# Mutating a minibinder against arsenate reductase

The target was arsenate reductase, and the binder was a helical miniprotein of 76 residues.

Target sequence: MLEVYLGNNTNTNQDLLTILTTYGVAYRCTKACEVNREIILSLFAKTTDCFELLSPRFLRFKSQYSISLNEMIQLILQKPDQNLRLPLIVCQNHVYPAIGLDEVRTFLPRQVKEELFQASLMKQVTG

Starting binder sequence: GPFTAEDQRALLERYFGEEFSDEQVLEFMFNFRLYLDRRGLEDTEEAMIEVLREIRERRRAGEPVDEAIDEFFREN

Computed backbone of the complex, before any changes:
């Protein structure tokens, strides 16, 4: 089961979830407004570099301030929809930030990806 | 294989012979990332071992490990 943290763009969110649903990938969603301290800590525990999960705009303050982990979490939670790289997927204890439509296909089962490739080849040959 | 977050926790706990809470591990890794970034160093097992060795060498007899860690990152 994938954990999907949705961004602000409704159309992108819908397109991403439609791909997962269409190909039978189980998932659950969390909206940006539902993100809390426990969720942030859980995400940070799944990466070696927590700063990869944060938007470039938020990171511009990284070198200017001596900040603690708790202070950083408080700042993230002021606007989690802007400060996190959403949409974000958690899969098998790994975090994948800033997931676009191209990247989401990596979460499809290998057999599904192989079937789609073979079907695409057959259309080109018979069409 | 790649040096995962699970590998980092295991290394931290093995090196000091103590269990660490999830929050203690996260705080270590957060500070370790800042330490690497300030020095332009890559995130490698070797870099982490080097830091752990330095903390252990500076640790005073009877000093709690968490205080020795905090002291190191405060100074570096």

The target site combined a hydrophobic surface, including L41, F44, A45, F51, L69 and M72, with polar and charged residues such as R37, T48, D49 and K62.

The starting binder engaged it mainly through helix 2. Binder L26 lay against target L41, F44 and A45, binder F30 against target F51, I67, S68, L69 and M72, and binder L34 against target F51 and K62. Binder E23, R33 and D37 formed salt bridges with target R37, D49 and K62, respectively.

Nothing was measured in a laboratory: every structure and outcome came from computation. Each mutant was compared with the parent sequence, meaning the best design up to that point.

## A to D at position 5, F to M at position 30

This mutant ranked far worse than the parent sequence and could not be placed reliably on the target. Binder A5 had only grazed the site, so losing the broad aromatic packing of F30 was the likelier cause.

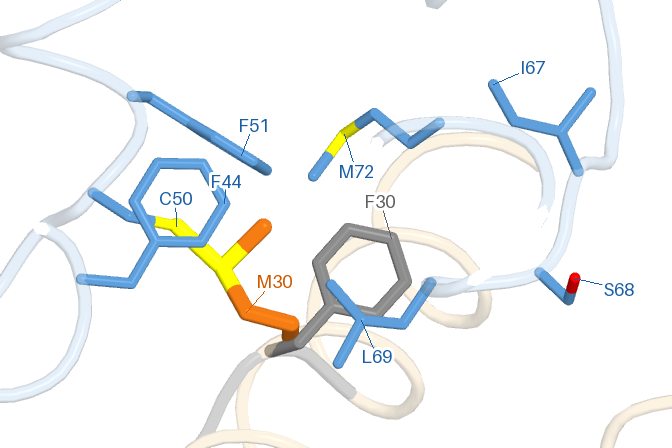
F to M at position 30 near target F51, L69 and M72, with the old side chain gray, the new one orange and target residues blue. Only one of the repeated predictions is pictured each time, with dashes for its possible hydrogen bonds; the text counts only contacts that most of the models share.

## A to F at position 5, L to A at position 34

The pair was computed to be neutral and was not kept. Binder F5, in helix 1, packed against target A45, while A34 gave up leucine's contacts with target F51 and K62, and the binder's D37 salt bridge disappeared. Gains and losses may have cancelled.

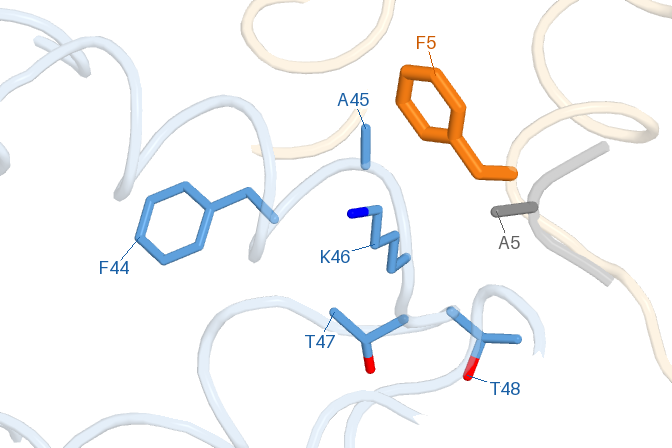
A to F at position 5, beside target A45, T47 and T48.

## L to F at position 26, D to I at position 37

These mutations were predicted to diminish binding sharply, and no dependable complex emerged. A ring may have been too bulky where binder L26 met target L41, F44 and A45, though the isoleucine could also have contributed.

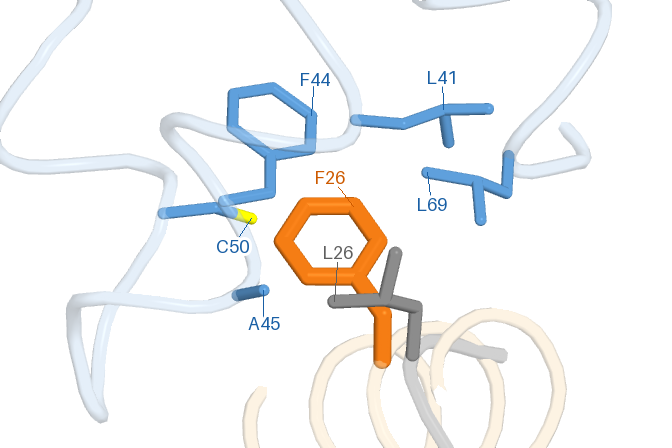
L to F at position 26, overlaid on the parent's pose near target L41, F44 and A45.

## F to L at position 30, L to H at position 34

The result was a large predicted loss, with the binder's placement uncertain. Both original residues had touched target F51, and a smaller leucine beside a more polar histidine probably covered that hydrophobic surface poorly.

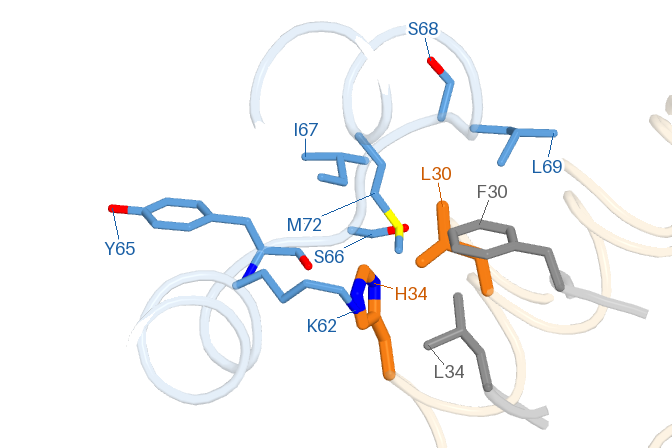
F to L at position 30 and L to H at position 34, near target K62, I67 and L69.

## F to T at position 30, L to W at position 34

This combination was computed to be strongly unfavorable and gave no trustworthy pose. Threonine is small and polar, and a large ring one helical turn away apparently could not stand in for binder F30.

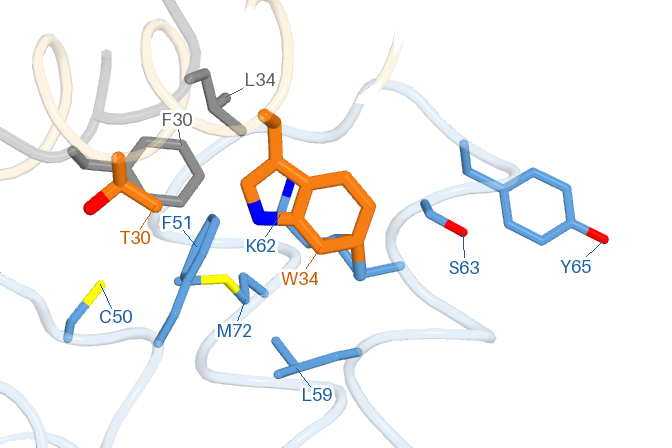
F to T at position 30 and L to W at position 34, near target F51, K62 and M72.

## L to Y at position 34, D to A at position 37

The mutant ranked far worse. Both replaced residues had contacted target K62, and alanine could not keep the salt bridge. Without a reliable structure, that loss could not be separated from possible crowding by tyrosine.

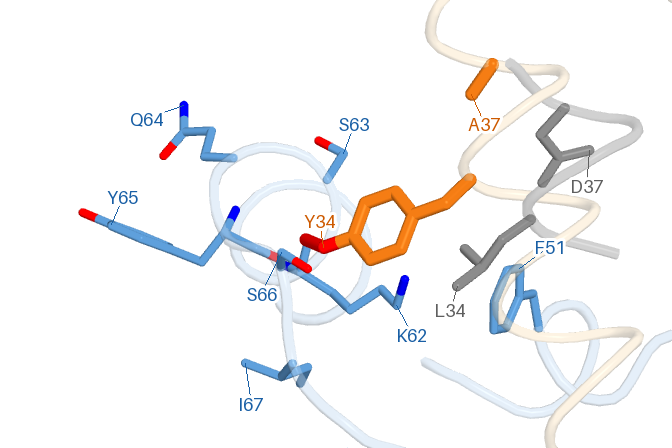
L to Y at position 34 and D to A at position 37, near target F51 and K62.

## L to P at position 26, E to Q at position 27, F to M at position 30

A large predicted loss followed, with no settled binding mode. Binder E27 had only brushed target L69, but L26 and F30 had supplied the central packing. Proline, which lacks a backbone amide hydrogen, may also have distorted helix 2.

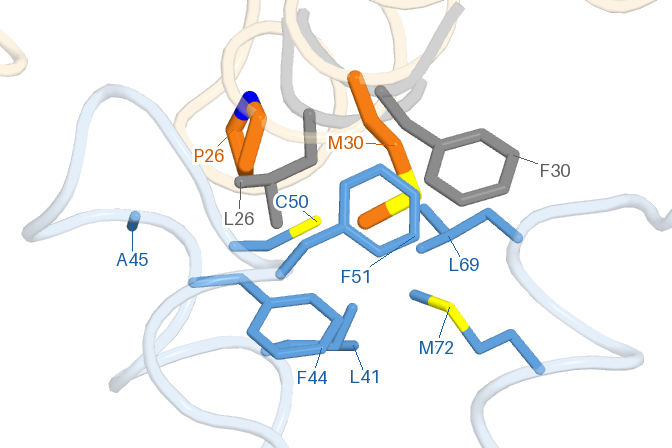
L to P at position 26 and F to M at position 30, overlaid on the parent's pose near target F44, F51 and L69.

## A to F at position 5, R to H at position 39

This mutant ranked far better and became the parent sequence. Binder F5 again rested on target A45, this time with L34 intact. Binder F30 added packing with target C50, and D37 with target K62, while binder Q8 left target T48.

The larger hydrophobic side chain at position 5 plausibly extended the interface. Position 39 made no lasting target contact before or after, but an indirect contribution could not be excluded.

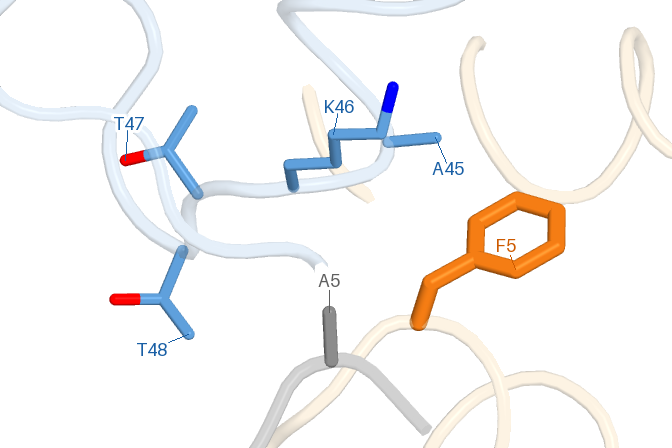
A to F at position 5, near target A45, K46, T47 and T48.

## F to L at position 5, R to A at position 33, F to L at position 73

These changes were computed to be strongly unfavorable. Binder L5 still reached target A45, and position 73 lay off the interface. The likelier cost came from A33, which lost arginine's salt bridge to target D49 and its packing on target F51. The bridge from binder D37 to target K62 also vanished.

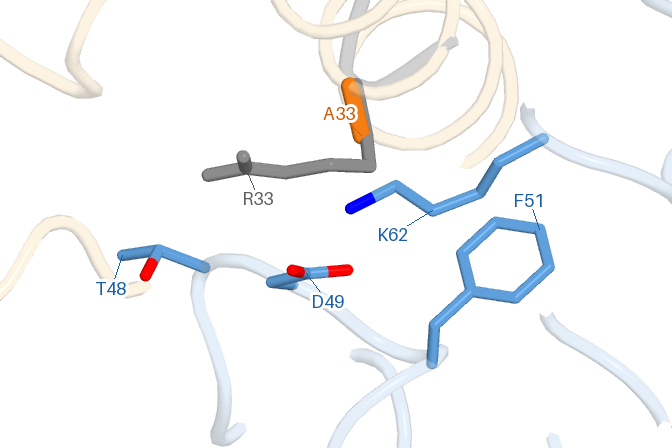
R to A at position 33, near target D49, F51 and K62.

## D to Y at position 37, R to W at position 38

The pair was predicted to diminish binding greatly, and the complex was poorly defined. Two charged binder residues near target K62 became bulky aromatics, which may have crowded this edge of the site.

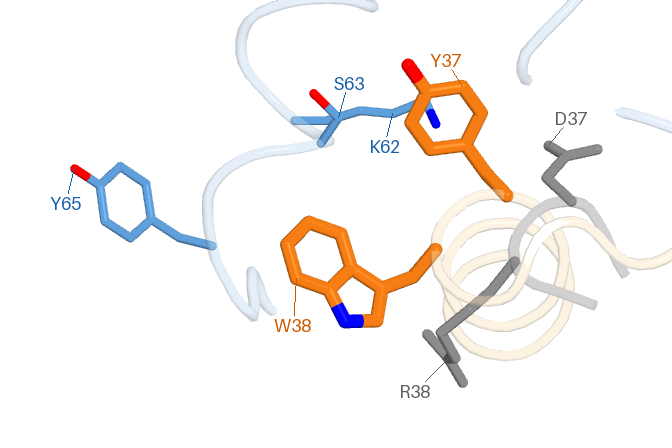
D to Y at position 37 and R to W at position 38, near target K62, S63 and Y65.

## F to L at position 3, D to G at position 37, D to Q at position 43

This set gave a predicted gain and was carried forward. Binder Q43, in a loop, hydrogen-bonded to the backbone of target T48. Binder P2 also settled against that threonine, while position 3 still only skimmed it.

Binder G37 gave up the salt bridge to target K62, so that pairing was dispensable here. Glutamine can donate a hydrogen bond where aspartate cannot, which may have helped, although no mutation was tested alone.

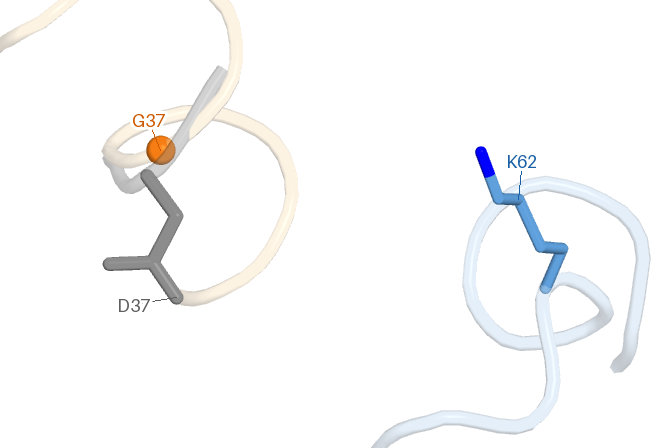
D to G at position 37, beside target K62.

## F to D at position 30, L to I at position 34

The mutant ranked far worse than the new parent sequence and had no reliable placement. Aspartate put a charge where binder F30 had met target F51, L69 and M72, and burying it there would probably have been costly.

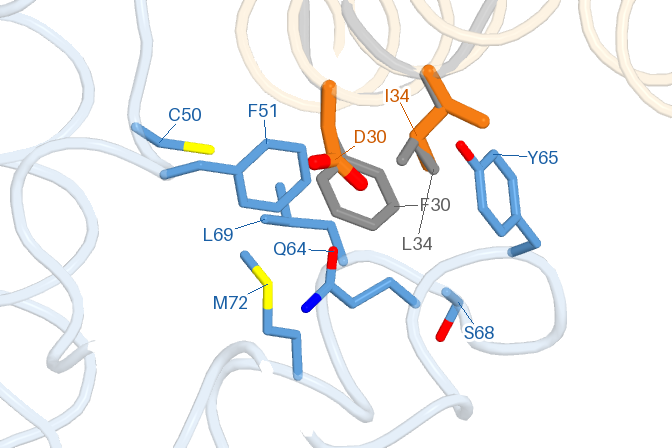
F to D at position 30 and L to I at position 34, overlaid on the parent's pose near target F51, L69 and M72.

## E to Q at position 27, L to K at position 34, Q to I at position 43

The outcome was a predicted loss. Binder K34 traded packing on target F51 for a hydrogen bond to the backbone of target I67. Binder I43 made the opposite trade, losing its backbone hydrogen bond and leaning on target T48 and D49. Position 27 changed little, so the new contacts apparently did not repay the old.

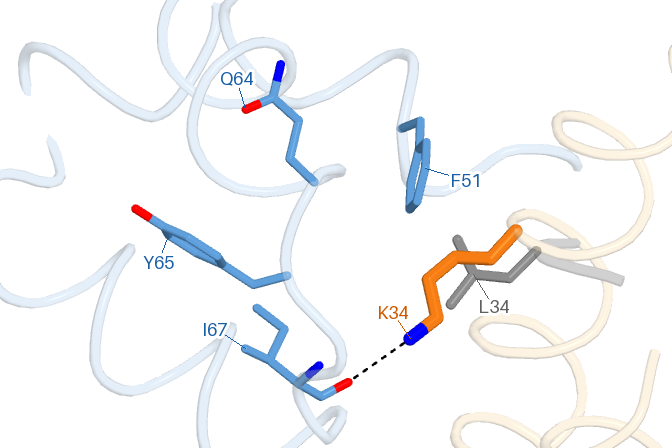
L to K at position 34, near target F51 and I67.

## L to W at position 26, M to F at position 29, R to W at position 38

These mutations were computed to be highly unfavorable, leaving the pose unresolved. Binder M29 had made only glancing contact with target F44 and T47, and binder R38 none that persisted. Tryptophan overfilling the space of binder L26 was one plausible explanation.

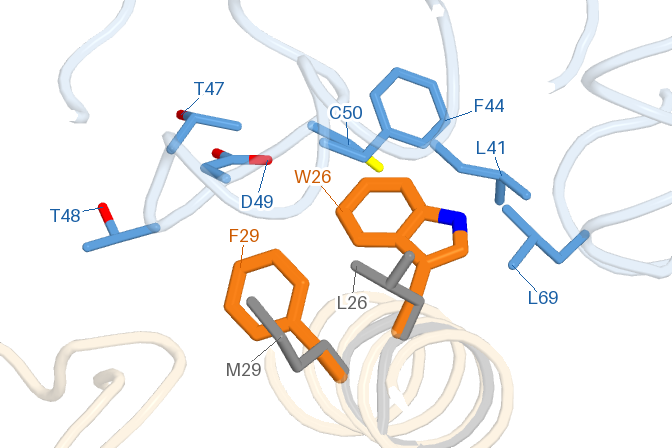
L to W at position 26 and M to F at position 29, overlaid on the parent's pose near target L41, F44 and T47.

## N to D at position 31, R to N at position 33, E to A at position 50

This combination was predicted to boost binding and became the parent sequence. Binder N33 replaced the salt bridge to target D49 with a hydrogen bond. Binder E27, F30 and L34 gained packing on target L69, C50 and K62, respectively.

The shorter side chain may have let helix 2 sit more snugly. Binder positions 31 and 50 made no stable target contact, but could have acted indirectly.

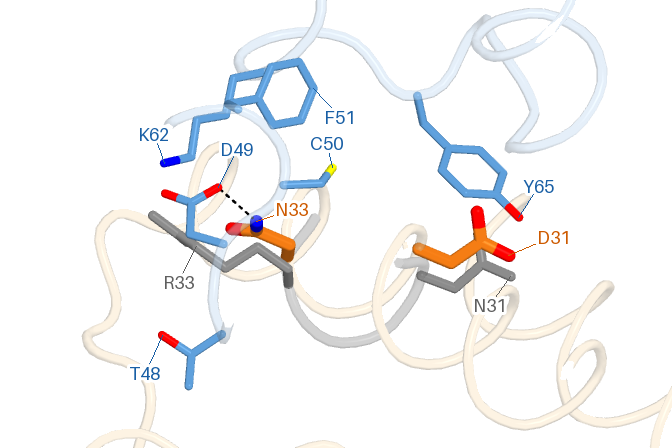
R to N at position 33 and N to D at position 31, with target D49, F51 and K62.

## F to R at position 5, E to I at position 27, N to S at position 33

The mutant ranked far worse, and no credible complex formed. The replaced residues had contacted target A45, L69 and D49, respectively. Arginine may have suited the nonpolar A45 poorly, and serine may have been too short to reach D49.

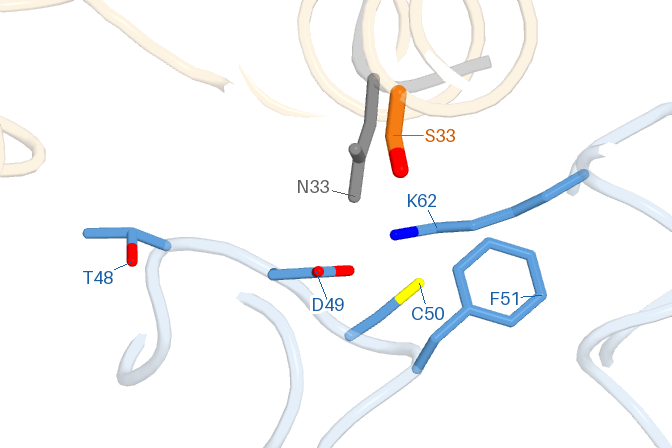
N to S at position 33, near target D49 and F51.

## L to F at position 3, D to S at position 31, G to D at position 37

These changes produced a large predicted loss. The restored binder D37 touched target K62 without recovering its salt bridge, and binder Q43 lost its hydrogen bond to target T48. Contacts at positions 3 and 31 were unchanged, so a disturbed loop contact was a possible cause.

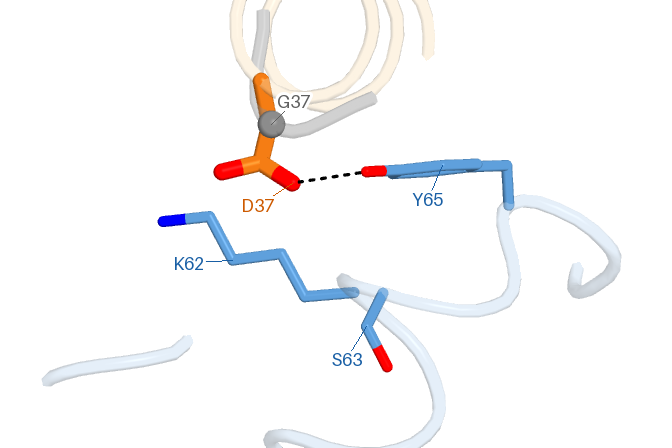
G to D at position 37, near target K62, S63 and Y65.

## F to M at position 5, N to R at position 33, Q to N at position 43

This mutant ranked about level with the parent sequence, which was retained. Binder M5 preserved the packing on target A45, and N43 the hydrogen bond to target T48. Binder R33 regained its salt bridge to target D49, perhaps offsetting the packing that binder F30 lost with target C50 and F51, and L34 with target K62.

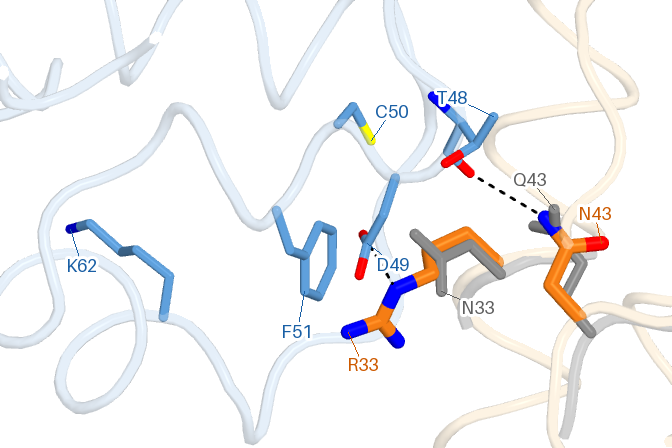
N to R at position 33 and Q to N at position 43, near target T48, D49 and F51.

## N to R at position 33, R to E at position 38

The pair was computed to be unfavorable. Binder R33 again bridged to target D49, but E27, F30 and L34 each lost some packing. Binder R38 had rested against target Y65 in the parent, and glutamate did not. Since arginine at position 33 was tolerated in the preceding mutant, this extra loss may have tipped the balance.

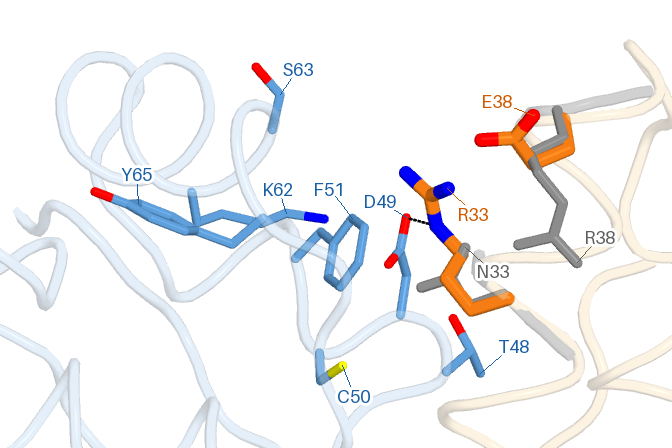
N to R at position 33 and R to E at position 38, near target D49, K62 and Y65.

## The best design

The best design ranked far better than the start and had a confidently predicted interface. It carried F to L at position 3, A to F at 5, N to D at 31, R to N at 33, D to G at 37, R to H at 39, D to Q at 43 and E to A at 50.

Final binder sequence: GPLTFEDQRALLERYFGEEFSDEQVLEFMFDFNLYLGRHGLEQTEEAMIAVLREIRERRRAGEPVDEAIDEFFREN

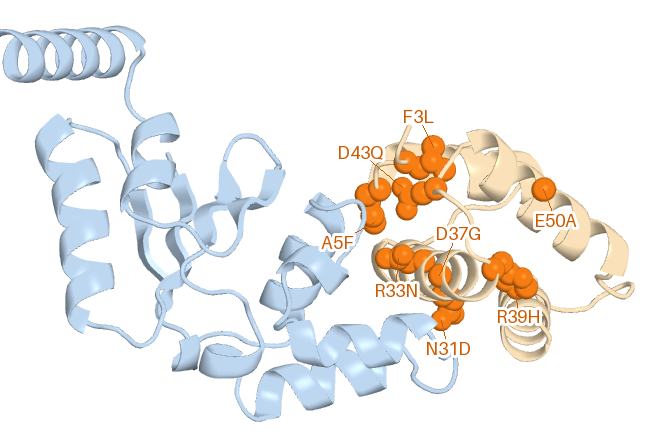
The final complex, with the target pale blue, the binder pale orange and side chains that differ from the start as orange spheres.

## What this target wants from a binder

The predictions favored a hydrophobic face on binder helix 2: leucine at position 26 against target L41, F44 and A45, phenylalanine at 30 against target F51, L69 and M72, and leucine at 34 against target F51 and K62. Every mutant that replaced L26 or F30 ranked far worse, although each carried other mutations too. Position 34 tolerated alanine in one combination.

Around that core, they favored a sizeable hydrophobic residue at binder position 5 for target A45, asparagine or arginine at 33 for target D49, and an amide at 43 for the backbone of target T48. The best design also had glycine at 37, arginine at 38 against target Y65, and the salt bridge from binder E23 to target R37, which was never varied.

The predictions argued against proline or added bulk at position 26, smaller or charged residues at 30, and large aromatics at 34, 37 or 38. They also gave no advantage to restoring a salt bridge at the expense of the central packing.